# Side-chain changes in a minibinder against TadA

A helix-borne phenylalanine, flanked by leucine and a glycine-containing loop, marks this site on the Flp pilus assembly complex ATPase component TadA from Eubacteriales. The target sequence may represent a single domain. All structures and outcomes here are computed rather than measured, and may be mistaken.

Target sequence: MDEYYRLIQALPPALAEELNGLPSCYASRVQEIRLRAEQPAQFTMNGKLVPCQKYLPRNSLLSHIRTSLLQDCFLQLCRRSVYAYESELRQGFFTVAGGNRIGVAGSWNGNGFSAITSLNLRVARWVTCQLPQPVITYLSENACGGLLIAGPPGSGKTTFLRTLVQYLGQTDAVVCVVDERGELMAGEVDSLPQARQIACDVYTRCPKAEGICMALRCMNPAFIVCDELGTEEDVAAVERGIASGVRFLASVHCDHPENLRQKIRFSRLWTSGAFPRAAFLSGREKPGTIEQWVDLL

Starting binder: GDNYPAMMDQMLALFRRTDSEELRSRVFKIASALFVTRMRVLRDGGRMEVDPDNTIRIIDGETGEEERWQLTLSDTDIELRRL

Computed backbone of the complex, before any changes:
Amino acid sequence: MDEYYRLIQALPPALAEELNGLPSCYASRVQEIRLRAEQPAQFTMNGKLVPCQKYLPRNSLLSHIRTSLLQDCFLQLCRRSVYAYESELRQGFFTVAGGNRIGVAGSWNGNGFSAITSLNLRVARWVTCQLPQPVITYLSENACGGLLIAGPPGSGKTTFLRTLVQYLGQTDAVVCVVDERGELMAGEVDSLPQARQIACDVYTRCPKAEGICMALRCMNPAFIVCDELGTEEDVAAVERGIASGVRFLASVHCDHPENLRQKIRFSRLWTSGAFPRAAFLSGREKPGTIEQWVDLL
Amino acid sequence: GDNYPAMMDQMLALFRRTDSEELRSRVFKIASALFVTRMRVLRDGGRMEVDPDNTIRIIDGETGEEERWQLTLSDTDIELRRL
């Protein structure tokens, strides 16, 4: 069952019934469901907005989303939300089961929404890429040393790290994941089925330094995979893990591969030997495409 | 236990069955406020506990202070009142 069908089950039954009429070949292409008060509903498919009614034979609700139906959707999604945080709502979104992100537009009165004008339901999908053979060879043939995933925003650093977790989980290595932003493994309670099948231990929405220390203390990891390194505390935690023999897989923002050594301003990280290699990702093609395989020693 | 899910279900049911746009709007605003408040309290190390009679106890994580509220709803009205 496609993730689209799981998401629409969180909506009011009459609306979910109309959306359920979408054939699976189209459902797999849906990235977002956009609901705007007093307007026709839209899908985002393959990066393009299309009207929902074009694809659905029963669409009386979808052809004109009443304001009260939109509010019903919001309340039901809130009822189904286990992991919503007030800080996310101030940024204009919250997350429901399965890692599905709900964008919210409307009038905020300091204590909540007084009115909702739009909801954007983003279908959470397990997206991976291909790991090039040099990456696989490096990880399998070396006993030590981590890998830094570098690149600009949108280059697929998260997709690449997720693929590394998937790969390593098929080995006999103990893998811990510190998923501070919740983007790697798609949440906690109703994680995607693909994530649940991976043999790894996940610390979700845990600060990196704390998650690394918990893993080192209790989980005996061979690998720790974490999201973007940004603070001196992050670097210090990585150094403690290296002292315990752990190999780190982490990301860093970098716009140009020639500037990568300069971008790693924390000499402790570089001199520690934590990351002898980096994969610099292209922002131009499929997420996770390596532009340059970089020696950082 | 905690009756927060049951309380939210009661508000959603009223929202869906009422013919009054005014009541529907009031239900929406109260439910939204309780949802946001719960998330804020949990973020700050506190808790929101709901009794079977819809007495809401909000315990601040930093000060330990307790606020008590009563949610009252019927087919024609909804009210959130501080105790």

The 83-residue binder meets the site with two helices. Helix 1 lies along target Q71 to R79, while helix 2 reaches target F74, L89 and the loop around F113. The starting design serves as the running best until a candidate replaces it. All mutations are in the binder.

## 1. F15M and F28H

Binder F15 rests on target Q71, D72 and L75, and F28 sits between target Q71, F74, L75 and the stretch from F113 to I116. The candidate is predicted to bind far worse. No reliable pose emerges, but replacing both phenyl rings plausibly weakens the nonpolar cover over L75.

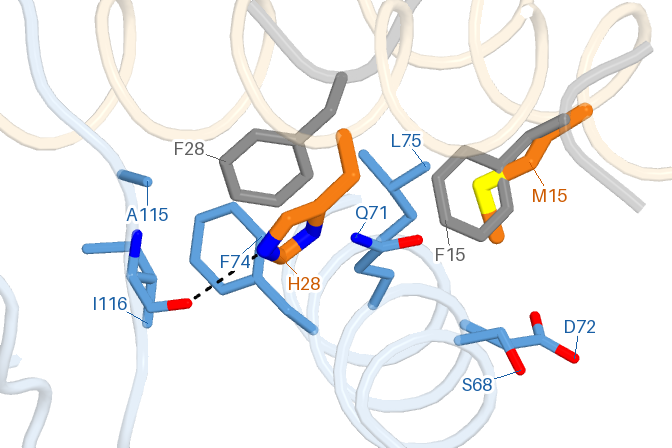
F28H and F15M near target Q71, F74 and L75, with old side chains gray, new ones orange and target residues blue. In every panel, a dashed line is a polar contact in that particular model; the text counts only contacts that most of the models share.

## 2. P5M and R16K

In helix 1, P5 grazes target R79, while R16 forms a salt bridge with target D72 and a hydrogen bond to Q76. The pair is predicted to be strongly deleterious. M5 lies against R79 and K16 keeps the salt bridge, but the Q76 bond disappears, as does binder V36's contact with target G112. Lysine may be unable to span both partners as arginine's guanidinium does.

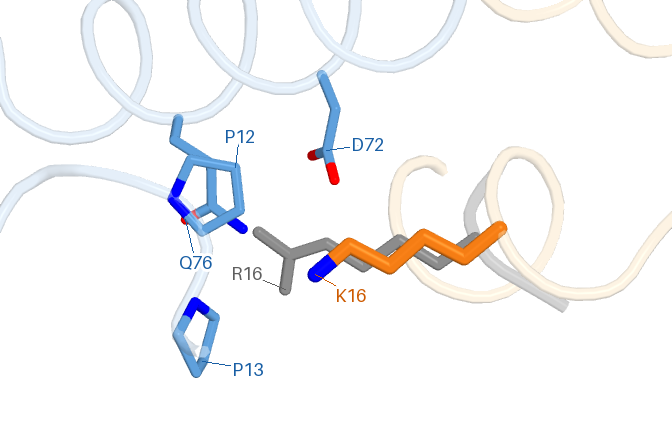
R16K beside target D72 and Q76.

## 3. K29Q, E49D and E62R

Binder K29 leans on target S114; E49, in a strand, and E62, in a loop, have no persistent target contact. Together the mutations are predicted to be neutral, and they are not kept. Q29 only brushes target F113 and S114, and the other positions stay clear, suggesting that K29's contact contributes little.

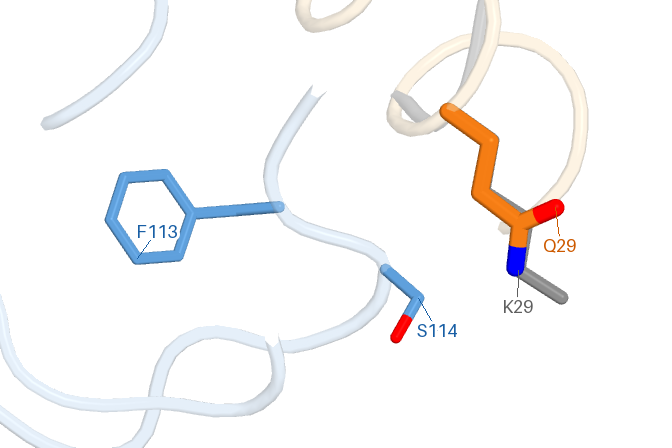
K29Q beside target F113 and S114.

## 4. F28M and A33V

In helix 2, F28 bridges the target's F74 helix and S114 strand, and A33 touches target N111. By the model, this candidate is less likely to bind. V33 still meets N111, whereas M28 loses target F113, S114 and A115. A flexible thioether probably fills this space less fully than a ring.

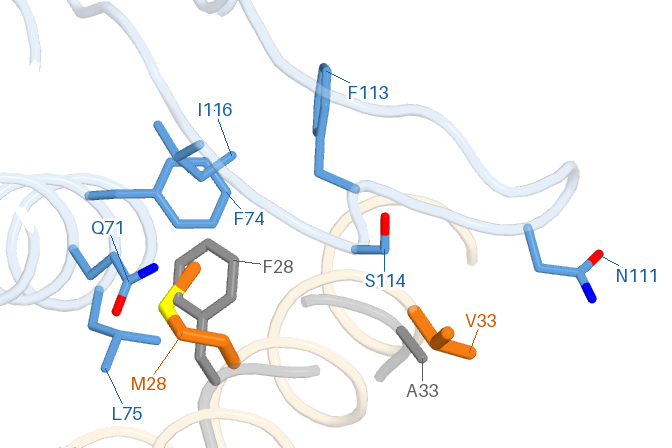
F28M and A33V with target F74, L75, N111 and I116.

## 5. D9E, F28W and F35Y

Binder D9 pairs with target R79, F28 lies beside target F74 and F113, and F35 covers target C78, S81 and L89. The mutations are predicted to destabilize the complex greatly. E9 retains the salt bridge, W28 gains a hydrogen bond to the target Q71 backbone but leaves F113, and Y35 leaves L89. Binder S32 and V36 lose their links to target F113 and N111, respectively, so the larger rings may displace helix 2 from that loop.

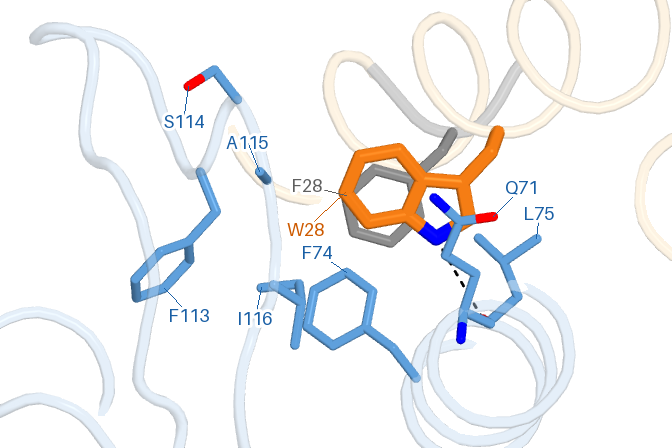
F28W among target Q71, F74, L75 and F113.

## 6. F15A, S32Q and R43K

Binder F15 covers target L75, S32 hydrogen-bonds to the target F113 backbone, and R43 forms a salt bridge with target E86. Predicted binding is far worse, and the binder cannot be placed reliably. Loss of the ring at 15 or glutamine's length at 32 could be responsible.

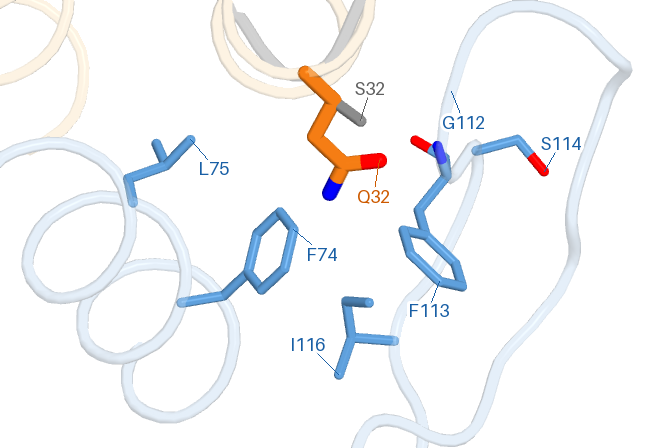
S32Q, laid onto the earlier design's pose, near target F74, G112 and F113.

## 7. L12K, R16K and F35W

Binder L12 contacts target L75 and Q76, R16 engages target D72 and Q76, and F35 lies over target C78. The model makes this candidate much less likely to bind and gives no dependable pose. A charge beside L75 may be costly, although R16K, shared with candidate 2, and the bulkier W35 could contribute.

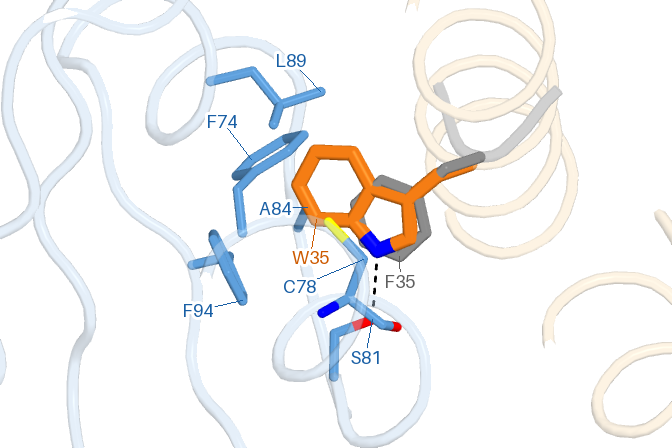
F35W near target C78, S81, L89 and F94.

## 8. V27I, S32N and M39Q

Binder V27 has no steady target partner, S32 bonds to the target F113 backbone, and M39 rests on target A84, Y85, E86 and L89. The combination is predicted to be strongly deleterious. Without a trustworthy pose, contacts cannot explain the loss or assign it to one mutation.

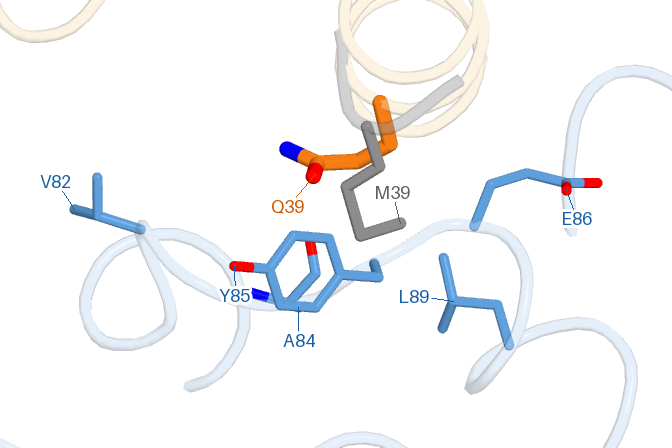
M39Q near target A84, Y85, E86 and L89.

## 9. L12E and S32A

Binder L12 sits against target L75 and Q76, and S32 holds the target F113 backbone. Changing both is predicted to destabilize the complex severely, leaving its geometry uncertain. Glutamate would bring a charge against nonpolar L75, and alanine has no side-chain hydroxyl for hydrogen bonding; either may matter.

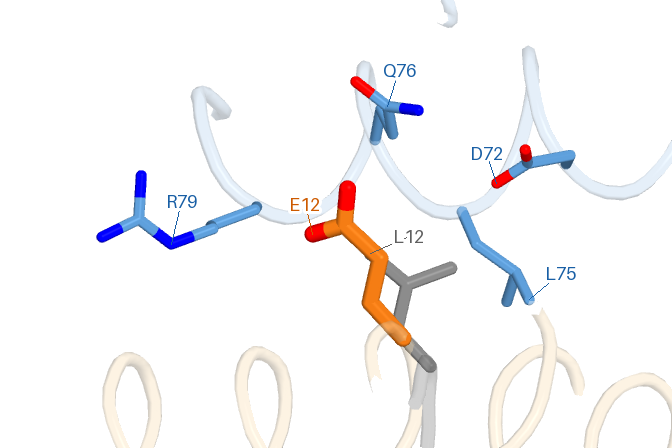
L12E near target D72, L75 and Q76.

## 10. L12V and F28Q

Binder L12 and F28 meet target L75 from different helices, with F28 also touching target F74. This candidate is predicted to bind far worse. No convincing pose results, perhaps because a shorter branch and a polar amide supply too little hydrophobic surface.

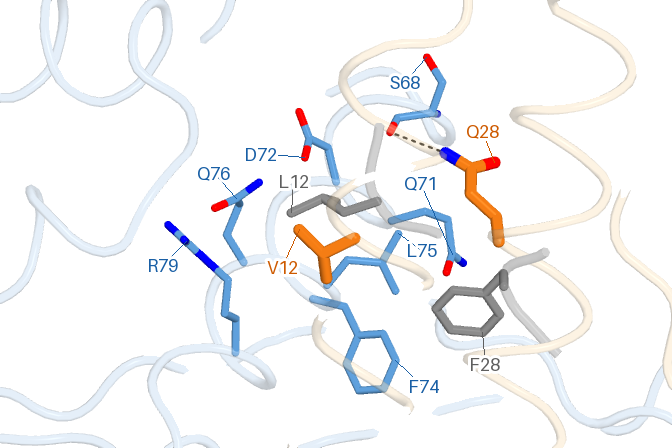
F28Q and L12V around target F74, L75 and Q76.

## 11. F28V, S32R and M39L

Along helix 2, F28 contacts target F74, S32 the target F113 backbone, and M39 target A84 and L89. Binding becomes much less likely, by the model, and the arrangement is unresolved. Valine may leave a cavity at 28, while arginine may crowd the space that serine occupies.

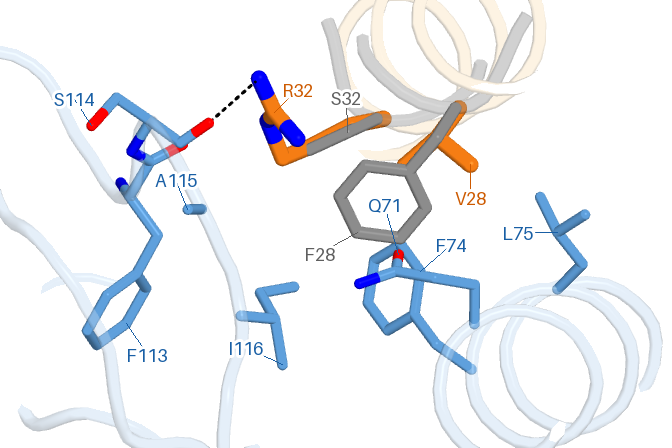
F28V and S32R near target F74, F113 and S114.

## 12. L12V, F15Y and F28L

Binder L12, F15 and F28 together surround target L75. The mutations are predicted to be deleterious. Y15 adds a hydrogen bond to target Q71, but V12 and binder R16 both lose target Q76, and L28 no longer reaches target F113, S114 or I116. The decline is milder than in candidate 10, which shares L12V, suggesting that leucine suits position 28 better than glutamine, though Y15 may also help.

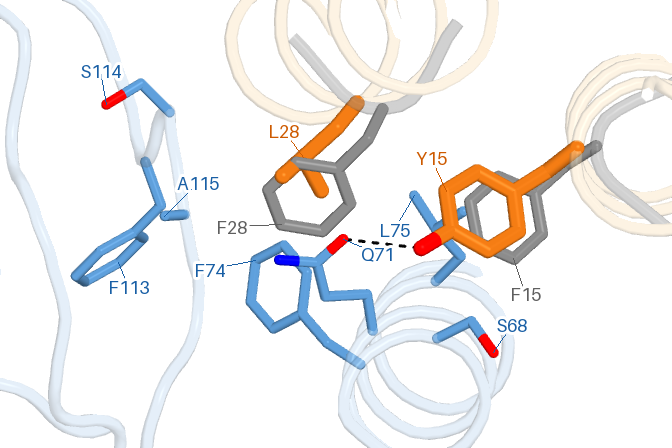
F28L and F15Y near target Q71, F74 and L75.

## 13. V36W and L42A

Binder V36 touches target W108, N111 and G112, while L42 makes no lasting target contact. The candidate is predicted to bind better and becomes the running best, carrying both mutations forward.

W36 keeps G112 and trades its other partners for target F74, L89, V104 and F113. A42 meets target Y83, and binder F35 gains F74. The broad indole plausibly fills a hydrophobic recess beyond valine's reach, although its effect is not separated from that of L42A. The gain comes despite the loss of binder F28's contact with F113 and binder R43's salt bridge to target E86.

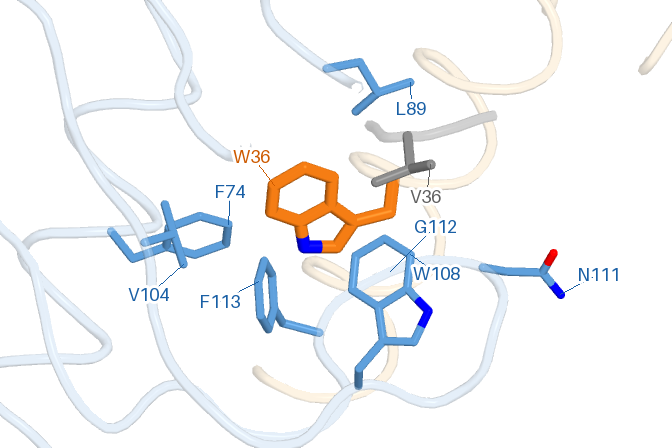
V36W among target F74, L89, V104 and F113.

## 14. F15Q and F28Y

In the running best, F15 contacts target Q71, D72 and L75, and F28 contacts target Q71, F74, L75 and I116. A large destabilization of the complex is predicted. Q15 only skims the target, Y28 loses F74 and I116, and binder R16 and S32 lose their hydrogen bonds to target Q76 and F113. Added polarity probably unsettles the nonpolar packing that positions those bonds.

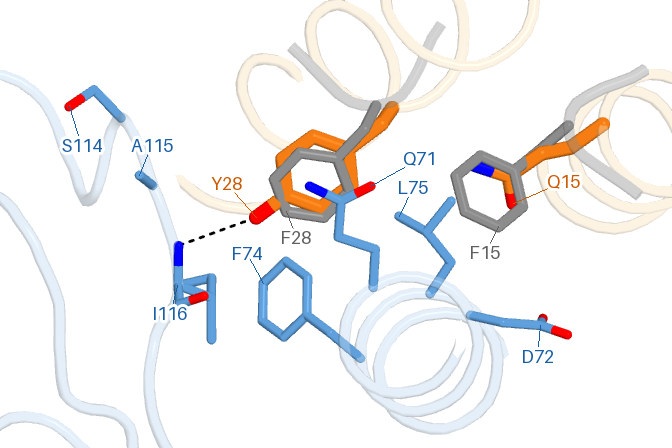
F28Y and F15Q near target Q71, D72, F74 and L75.

## 15. M8F, S32N and R43A

Binder M8 scarcely reaches target L75 and C78, S32 bonds to the target F113 backbone, and R43 now rests on target E86 and L89. The set is predicted to be beneficial, and all three mutations enter the running best.

F8 settles against target L75, C78 and R79. N32 preserves the backbone bond and adds contact with target F74, while A43 still touches E86. Fuller coverage of the target helix is a likely reason. S32N also appears in the poorly faring candidate 8, so its companions or the surrounding sequence seem to matter.

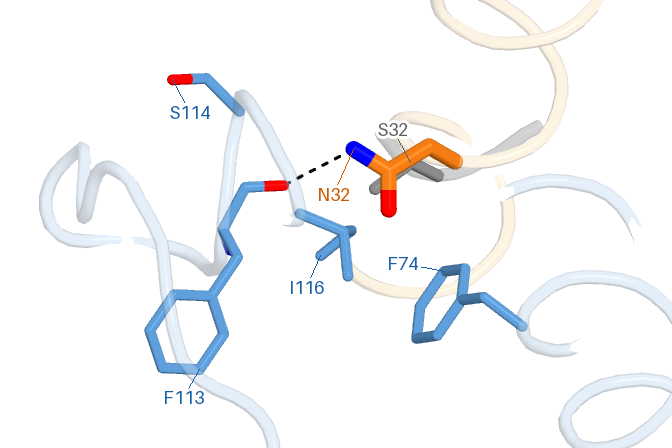
S32N beside target F74 and F113.

## 16. W36D and M39E

Binder W36 nestles against target F74, L89, G112 and F113, and M39 touches target A84 and L89. This candidate is predicted to bind worse. D36 makes only glancing contact with target S87 and L89. E39 hydrogen-bonds to the backbone of target E88 and L89, but approaches E88's negative charge. Lost aromatic packing and charge repulsion probably outweigh the new bonds.

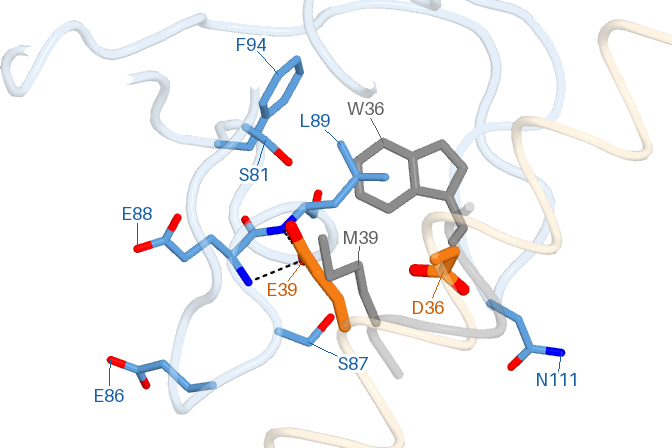
M39E and W36D near target S87, E88 and L89.

## 17. P5A, M39Q and D53S

Binder P5 lightly touches target R79, M39 lies on target A84 and L89, and loop residue D53 has no steady target contact. Predicted binding is essentially unchanged, and the running best stays. A5 still grazes R79, and Q39 keeps L89 but loses A84. Glutamine thus appears tolerable here, which argues against blaming M39Q alone for candidate 8.

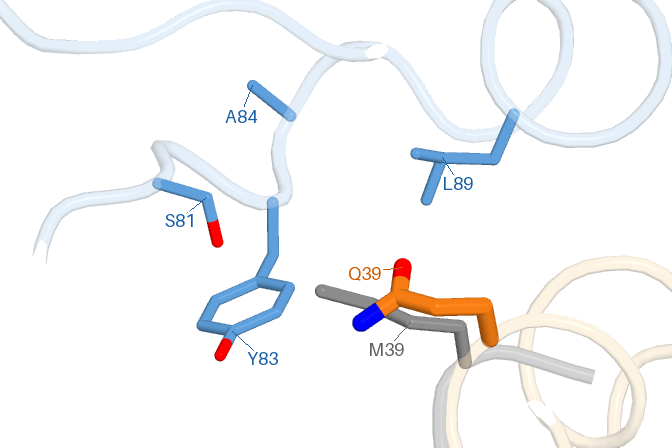
M39Q beside target A84 and L89.

## What the predictions favor

The best design overall is candidate 15, carrying M8F, S32N, V36W, L42A and R43A. It is predicted to bind better than the start, with moderate confidence in its modelled interface.

Final binder: GDNYPAMFDQMLALFRRTDSEELRSRVFKIANALFWTRMRVAADGGRMEVDPDNTIRIIDGETGEEERWQLTLSDTDIELRRL

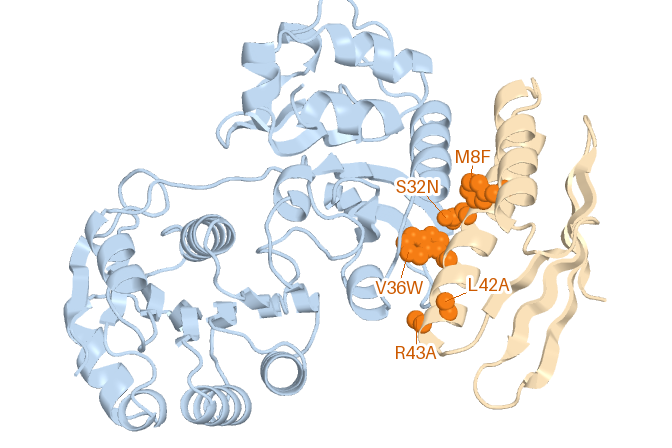
The final complex, with the target pale blue, the binder pale orange and side chains that differ from the start as orange spheres.

The predictions favor broad hydrophobic cover over target F74, L75, C78 and L89, although no mutation is tested alone. Helix 1 supplies it through F8, L12 and F15, and helix 2 through F28, F35 and a large aromatic, W36. Phenylalanine looks especially well matched to position 28, since every candidate replacing it fares worse, whether the substitute is smaller, larger or more polar.

Around this core, the favored design pairs binder D9 with target R79 and binder R16 with target D72 and Q76. It also places a compact hydrogen-bonding residue, serine or asparagine, at 32 against the target F113 backbone. Binder position 39 appears to accept methionine or glutamine, and the charges at 29 and 43 seem dispensable. The predictions disfavor charge at 12, loss of the ring at 15, long side chains at 32, and acidic residues at 36 and 39 together.